# Nanobody mutations against a Methanogenium MarR family regulator

The target was a MarR family transcriptional regulator from Methanogenium.

Target sequence: MDVPLPSDLPPGALISIIYRSRNRILGEWASQAGIPVAVMSPLIYLAKHPGATQDEISRRMMIDKAAVARAIRQLEDGGYLTRIPDEANRRRYCISLTEAGIRLAEDAIAASDELDRTITTDVPQEAVPYLLPLLRSMAYTSSIVAKNRDIPGNDTDNTDTFN

Starting nanobody, numbered sequentially along the chain: QVQLQESGGGLVQAGGSLRLSCAASGTDFIVKDMGWYRQAPGKEREFVAAISLLGITKYADSVKGRFTISRDNAKNTVYLQMNSLKPEDTAVYYCAVELRRRGTSDTETYWGQGTQVTVSS

The two are predicted to dock like this:
Amino acid sequence: MDVPLPSDLPPGALISIIYRSRNRILGEWASQAGIPVAVMSPLIYLAKHPGATQDEISRRMMIDKAAVARAIRQLEDGGYLTRIPDEANRRRYCISLTEAGIRLAEDAIAASDELDRTITTDVPQEAVPYLLPLLRSMAYTSSIVAKNRDIPGNDTDNTDTFN
Amino acid sequence: QVQLQESGGGLVQAGGSLRLSCAASGTDFIVKDMGWYRQAPGKEREFVAAISLLGITKYADSVKGRFTISRDNAKNTVYLQMNSLKPEDTAVYYCAVELRRRGTSDTETYWGQGTQVTVSS
Repeated sequence: MDVPLPSDLPPGALISIIYRSRNRILGEWASQAGIPVAVMSPLIYLAKHPGATQDEISRRMMIDKAAVARAIRQLEDGGYLTRIPDEANRRRYCISLTEAGIRLAEDAIAASDELDRTITTDVPQEAVPYLLPLLRSMAYTSSIVAKNRDIPGNDTDNTDTFN
Repeated sequence: QVQLQESGGGLVQAGGSLRLSCAASGTDFIVKDMGWYRQAPGKEREFVAAISLLGITKYADSVKGRFTISRDNAKNTVYLQMNSLKPEDTAVYYCAVELRRRGTSDTETYWGQGTQVTVSS
């Protein structure tokens, strides 16, 4: 199916197309690498944030807690990470990658970076400097809104206190 | 240390087929793009085909539809299936492999020693 995208798609539909297309391509790569695609985001996060907890990964990456726990178990079973009790809360674990985990994370980062370069090849040069800041802003706002709706009775009393 | 093992060249009649392979070995590198260039006598080296670590392919116009590039990431091996060969495909074919050293952002291209392909009319 080699038809162009409809010209009237709203931003939400475009985000969904990008997300699904990325997951399909990375899923093929992950399968060849012998890992589920679902472990890629937690793995990459841990490479950049050694000692993170499962709760931190869930909050920072907007991945539900059960999915993070499953990904961590899969990575642990593969020999890619270790966990030690969190000093601040000994009922939780700080997670660090093994040497094999770091190598796998480097491979996953290389795959993710190549994909991101591929899908941005045709972005106009004058727009390139704005791409990352725009995406970061949308990601931040959507995550805050989603978290606030998850808290029953949480009024959005964020008035103009930061103006 | 990186080693490239090339194979698959030879002499073939026009209309025939050959399959080239190139295996990269080493543990301190991430193998990124892999591909083939060729050089005929008296001519400059020219691009033939490349495949990214995600399997995205690119071909020179002169070989589109006749050549197919593929890779096996588990073996770090790239293959070039050359069908409907023409005398003008006669050249030394060089494997080219882009590597990134682990722990750095530095990339470097390694070249094979070359494989002769000769297409007789």

Every structure and outcome described here was computed, and none was measured.

## Round 1: Lys32 to Met

Mutating Lys32 to Met in the nanobody's CDR1 improved the modelled interface. The lysine had lain near the target's Arg117, placing like charges together, whereas methionine packed against target Ala110. In CDR2, Ser52 exchanged its packing on target Glu114 for a hydrogen bond, and the Leu53 backbone also bonded to that glutamate. Replacing a repulsion with a nonpolar contact probably explained the gain. The variant became the parent.

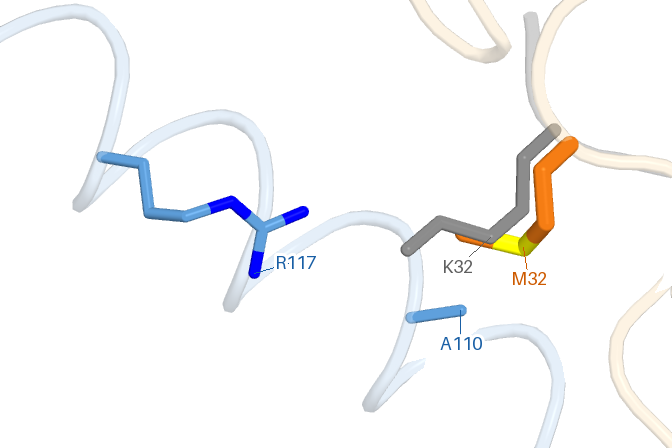
Lys32 to Met beside target Ala110 and Arg117, with the old side chain gray, the new one orange and target residues blue. Throughout, dashed lines are the polar contacts of just the one model drawn; only those that persist from model to model count as bonds in the text.

## Round 2: Ser52 to Asn and Leu54 to Lys

Ser52 to Asn and Leu54 to Lys, both in CDR2, together came out far behind in the prediction, and no reliable binding pose emerged. In the parent, Ser52 hydrogen-bonded to target Glu114, while Leu54 nestled among target Ile25, Trp29, Ala111, Glu114 and Leu115. A charged lysine would be costly to bury in this largely hydrophobic patch, although its effect could not be separated from that of the asparagine.

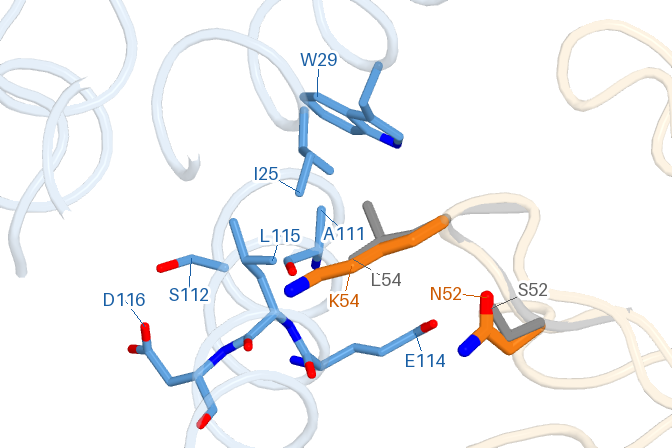
Ser52 to Asn and Leu54 to Lys, overlaid on the parent's pose, near target Ile25, Trp29, Ala111, Glu114 and Leu115.

## Round 3: Leu53 to Met and Thr109 to Asp

The calculation favored Leu53 to Met in CDR2 combined with Thr109 to Asp in CDR3. Methionine retained leucine's packing on target Ala110 and Ala111 and extended it to Glu114, although the hydrogen bonds from binder positions 52 and 53 to that glutamate disappeared. Binder position 109 had no stable target contact with either side chain.

The binder's Arg100 also lost its proximity to target Arg117, packed on Ala110 and formed a salt bridge with Asp113. This round alone could not apportion the gain between the mutations, and both were carried forward.

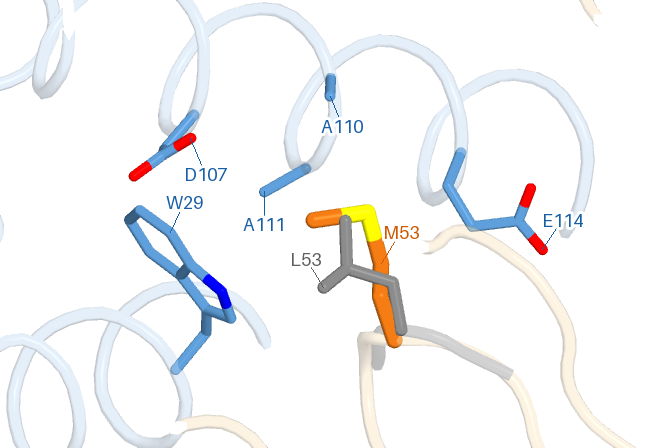
Leu53 to Met among target Trp29, Asp107, Ala110, Ala111 and Glu114.

## Round 4: Thr27 to Tyr

Thr27 to Tyr in CDR1 left the prediction essentially unchanged. Threonine had only grazed target Arg103, whereas tyrosine packed against it and made a backbone hydrogen bond. Binder Ser52 regained its bond to target Glu114, but Met53 stopped packing there and Arg100 lost its salt bridge with target Asp113. These gains and losses may have cancelled, and the parent was retained.

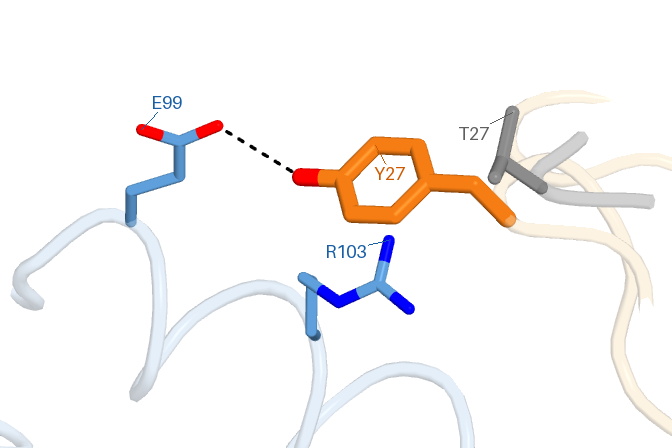
Thr27 to Tyr near target Glu99 and Arg103.

## Round 5: Thr27 to Asn

With Thr27 mutated to Asn, the design again came out about level with the parent, which was kept. Asparagine made no lasting target contact. Binder Ser52 bonded to target Glu114 as Met53 lost its packing there, and Arg100 left target Ala110 and Asp113 for the vicinity of Arg117. Similar outcomes with threonine, tyrosine and asparagine suggested that position 27 contributed little.

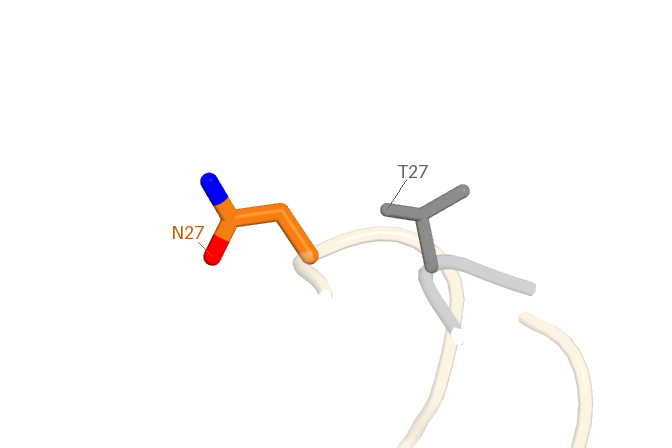
Thr27 to Asn, with no target residue near enough to be shown.

## Round 6: Asp33 to Val

Asp33 to Val in CDR1 came out ahead in the prediction. The aspartate had held its negative charge close to target Glu114, while valine only brushed Glu114 and Arg117. The binder's Glu98 now formed a salt bridge with target Arg117, though it too lay near Glu114, and binder Arg100 shifted its packing from Ala110 to Asp113. Since valine contributed little contact itself, the benefit probably came from removing a repulsion and allowing the new ion pair. Val33 was adopted.

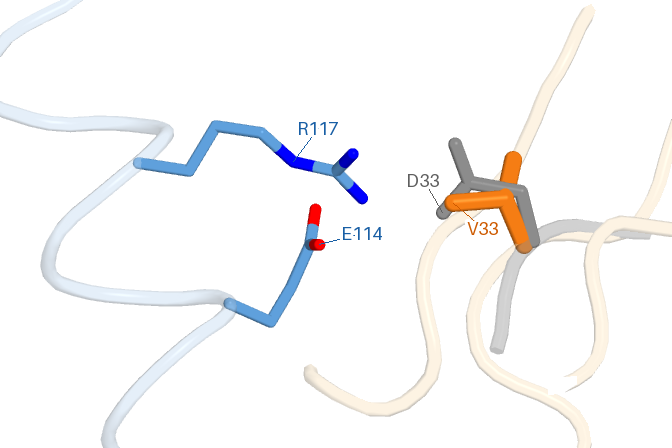
Asp33 to Val beside target Glu114 and Arg117.

## Round 7: Val33 to Pro

The modelled interface deteriorated sharply when Val33 was mutated to Pro. Proline lost valine's light contacts, and CDR1 lay differently on the target. Binder Ile30 left target Glu106 and Ala110 for Ala33, and binder Met32 also lost Ala110. The binder's Phe29 and Val31 instead met the target's Asp107 and Trp29, respectively. Proline restricts the backbone and lacks an amide hydrogen, so it may have disturbed the conformation that positioned the loop.

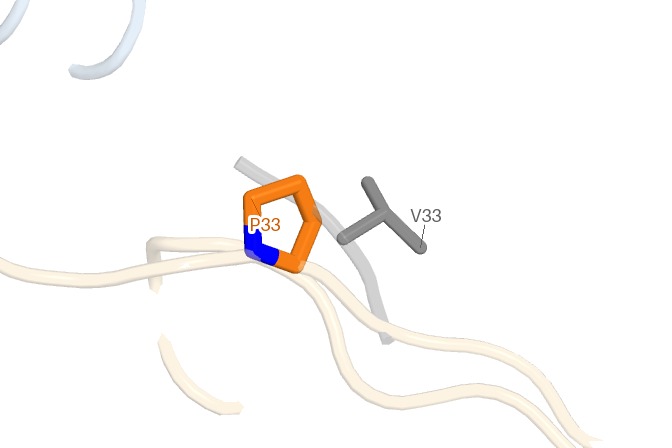
Val33 to Pro, with the parent overlaid on the new pose and no target residue near enough to be shown.

## Round 8: Ile56 to Val

Ile56 to Val in CDR2 made no appreciable difference to the calculation. Both side chains packed on target Thr118, suggesting that the smaller branched residue sufficed for this contact. The parent kept its isoleucine.

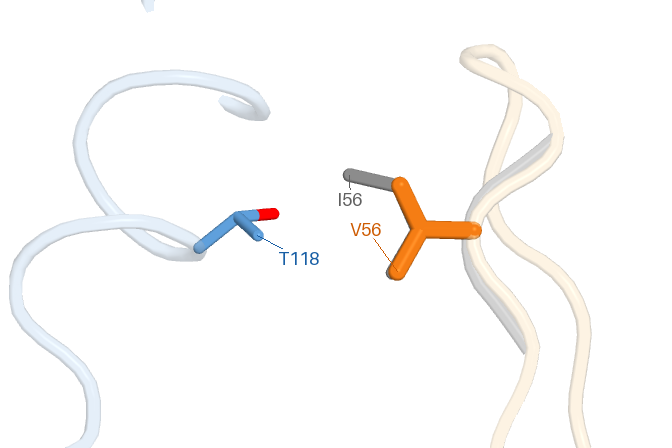
Ile56 to Val against target Thr118.

## Round 9: Phe29 to Asp

The CDR1 mutation Phe29 to Asp was favored by the calculation and entered the parent. Neither residue touched the target consistently, and elsewhere binder Arg100 merely shifted its packing from target Asp113 back to Ala110. The contacts therefore did not explain the gain.

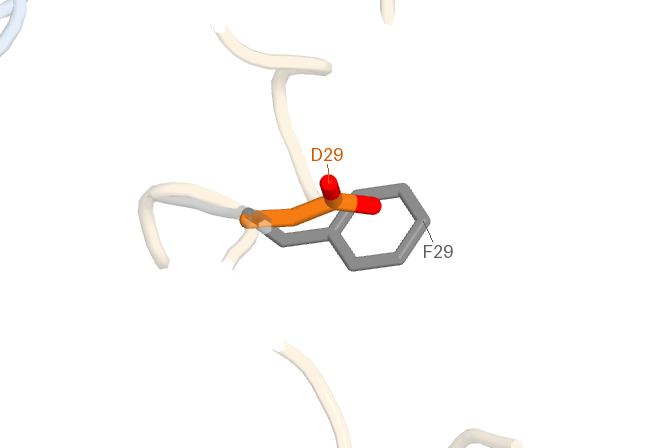
Phe29 to Asp, with no target residue within drawing distance.

## Round 10: Ile30 to Asp

Ile30 to Asp in CDR1 was strongly disfavored by the calculation. Isoleucine had packed on target Glu106 and Ala110. Aspartate still reached Ala110 but pressed against target Asp107, bringing negative charges together, and the backbone hydrogen bond from binder Gly103 to Glu106 was lost. An acid appeared to be a poor substitute for a hydrophobic side chain on this acidic stretch of helix.

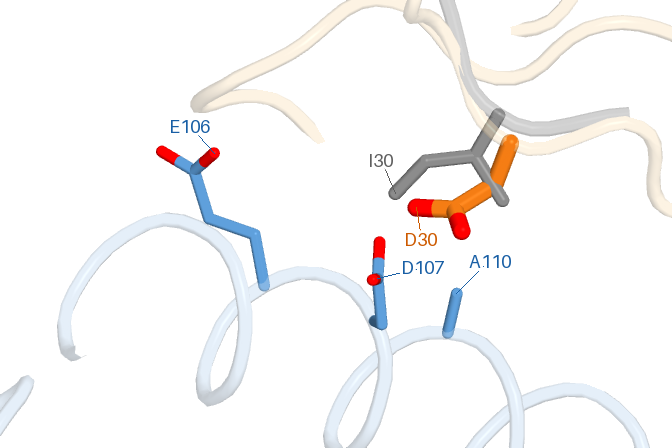
Ile30 to Asp beside target Glu106, Asp107 and Ala110.

## Round 11: Ile30 to Trp

Mutating Ile30 to Trp put the design far behind in the prediction. Tryptophan kept the contacts with target Glu106 and Ala110, and added packing and a hydrogen bond with Asp107. However, binder Asp28 lost its salt bridge with target Arg103, binder Arg102 lost its hydrogen bond to that residue's backbone, and binder Arg100 came off Ala110. The bulky ring probably displaced its neighbours, suggesting that size mattered here as well as hydrophobicity.

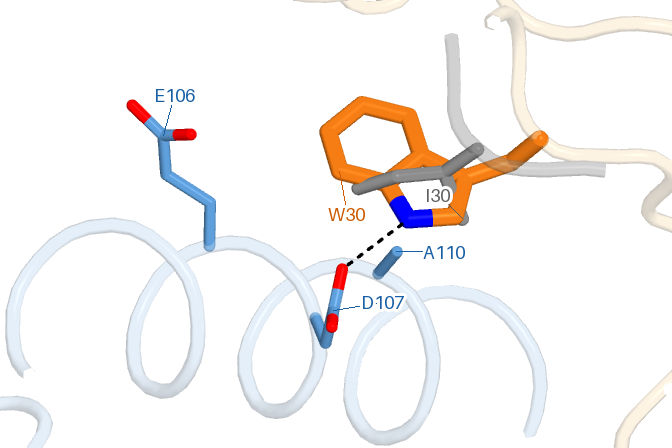
Ile30 to Trp against target Glu106, Asp107 and Ala110.

## Round 12: Asp28 to Tyr and Leu54 to Gln

Asp28 to Tyr in CDR1, paired with Leu54 to Gln in CDR2, came out far behind in the prediction and yielded no dependable pose. The pair removed the acid that bridged to target Arg103 and put a polar amide in place of the leucine that filled the patch around target Ile25, Trp29 and Leu115. Either could have been responsible, though the result resembled round 2, in which Leu54 also became polar.

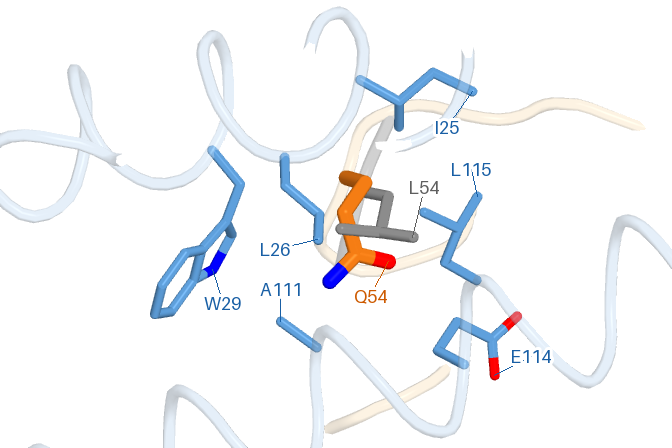
Leu54 to Gln, overlaid on the parent's pose, among target Ile25, Leu26, Trp29, Ala111, Glu114 and Leu115.

## Round 13: Glu98 to Asn and Arg102 to Gly

Glu98 to Asn with Arg102 to Gly, both in CDR3, caused a large deterioration of the modelled interface. Arg102 had formed salt bridges with target Glu106 and Asp107, packed on Glu106 and Arg103, and hydrogen-bonded to the Arg103 backbone despite their like charges. Glycine retained only a faint contact with Glu106.

Asn98 made no stable contact, forfeiting the salt bridge with target Arg117. The links from binder Asp28 to target Arg103 and from binder Met53 to target Glu114 also disappeared. Lost charge pairing was a likely cause, but neither mutation was isolated.

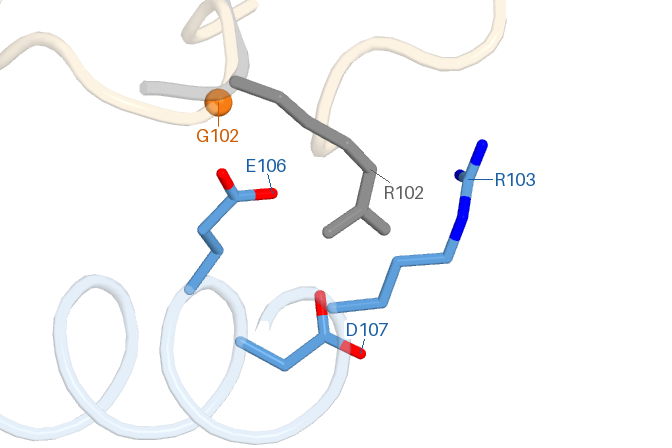
Arg102 to Gly near target Arg103, Glu106 and Asp107.

## Round 14: Val33 to Asp

Reverting Val33 to Asp was disfavored by the calculation. The negative charge again lay near target Glu114, and binder Glu98 lost its salt bridge with target Arg117. A hydrogen bond from framework Asn73 to target Gln32 appeared but evidently did not compensate. This mirrored round 6 and supported the inference that an acid at position 33 was a liability.

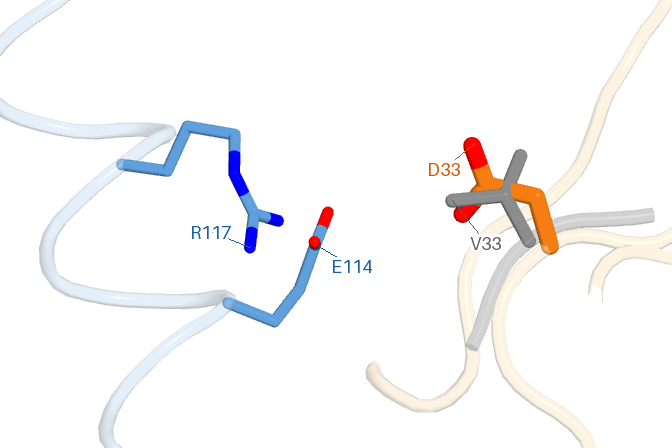
Val33 to Asp beside target Glu114 and Arg117.

## Round 15: Leu54 to Ile

Leu54 to Ile came out behind in the prediction. Isoleucine touched the same target residues as leucine, namely Ile25, Trp29, Ala111, Glu114 and Leu115, but the neighbouring binder Met53 lost its packing on Glu114. Because isoleucine branches closer to the backbone, it may have fitted less well, which would make the site sensitive to shape even between isomers.

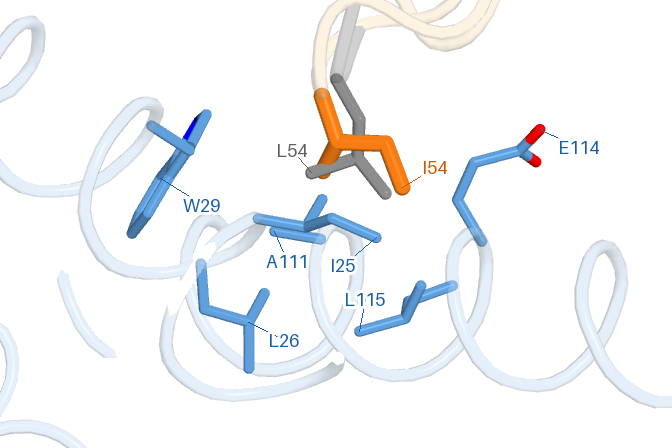
Leu54 to Ile among target Ile25, Leu26, Trp29, Ala111, Glu114 and Leu115.

## Round 16: Glu98 to Met

The modelled interface deteriorated with Glu98 mutated to Met. Methionine made no persistent target contact, so both the salt bridge with target Arg117 and the repulsion from target Glu114 were removed. The salt bridge had apparently been worth more than the repulsion cost.

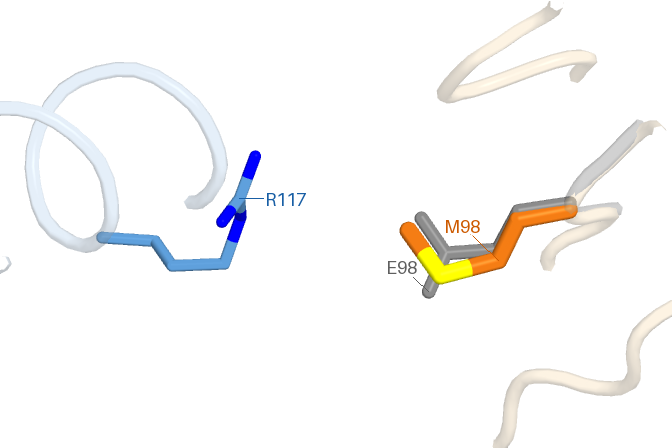
Glu98 to Met near target Arg117.

## Round 17: Val33 to Gln and Ser52 to His

The calculation strongly disfavored Val33 to Gln combined with Ser52 to His. Glutamine, like valine, only skimmed target Glu114 and Arg117. Histidine kept serine's packing on Glu114 and added a hydrogen bond to target Thr118. These contacts did not account for the decline. Both replacements were larger and may have crowded the site, but their separate effects were unknown.

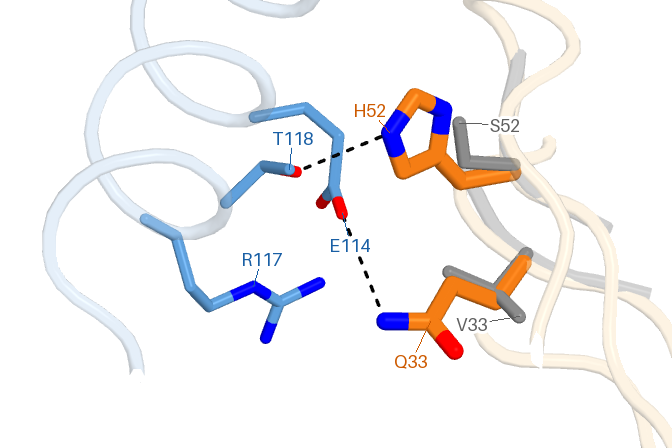
Val33 to Gln and Ser52 to His near target Glu114, Arg117 and Thr118.

## Round 18: Met53 to Leu

Returning Met53 to Leu left the design behind in the prediction. In this parent, methionine reached target Trp29, Ala110, Ala111 and Glu114, whereas leucine touched only the alanines. The longer, flexible side chain appeared to cover the surface better. This single reversion supported a contribution from Met53 in round 3, while leaving the value of Asp109 unresolved.

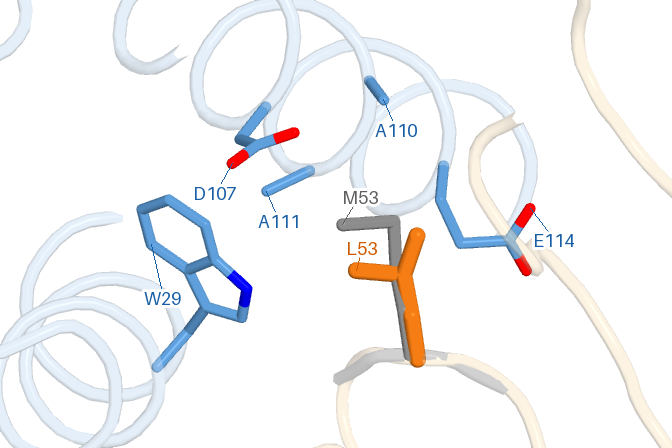
Met53 to Leu among target Trp29, Asp107, Ala110, Ala111 and Glu114.

## The final design and the target's preferences

The best design was the parent established in round 9, carrying Phe29 to Asp, Lys32 to Met, Asp33 to Val, Leu53 to Met and Thr109 to Asp. It came out far ahead of the starting nanobody in the prediction, and its interface was modelled with confidence.

Final sequence: QVQLQESGGGLVQAGGSLRLSCAASGTDDIVMVMGWYRQAPGKEREFVAAISMLGITKYADSVKGRFTISRDNAKNTVYLQMNSLKPEDTAVYYCAVELRRRGTSDTEDYWGQGTQVTVSS

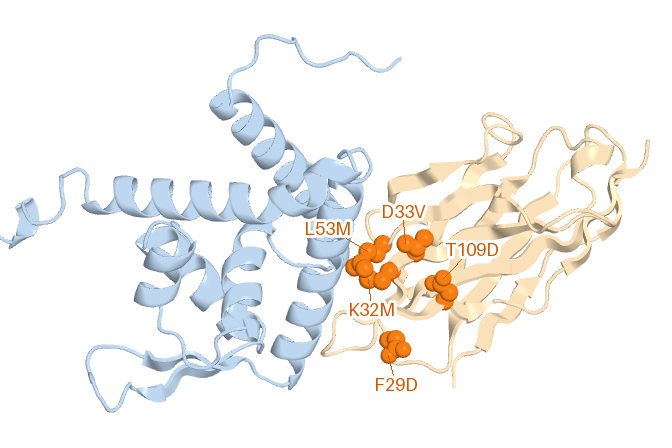
The final complex, with the target pale blue, the binder pale orange and side chains that differ from the start shown as orange spheres.

The predictions favored a well-fitted hydrophobic centre on the target's helices. Binder position 54 did best with leucine in the patch formed by target Ile25, Trp29, Ala111 and Leu115, and position 53 with a methionine reaching from Trp29 to Glu114. Binder Ile30 and Met32 supplied nonpolar packing on target Ala110, while either isoleucine or valine served at position 56, against target Thr118.

Around this centre, the favored design paired opposite charges. Binder Arg102 met target Glu106 and Asp107, binder Arg100 met target Asp113, and binder Asp28 and Glu98 met target Arg103 and Arg117, respectively. Of these binder residues, only Glu98 was tested alone. Valine was the best residue tried at position 33, position 27 was tolerant, and aspartate was preferred at position 29 for reasons the contacts did not reveal.

The calculations argued against lysine at binder position 32, acids at 30 or 33, tryptophan at 30, proline at 33 and isoleucine at 54. Polar residues at 54 and larger ones at 52 were also disfavored, though only in combination with other mutations. Added contacts did not by themselves improve the prediction, which tended to favor side chains that matched the local charge and left neighbouring interactions intact.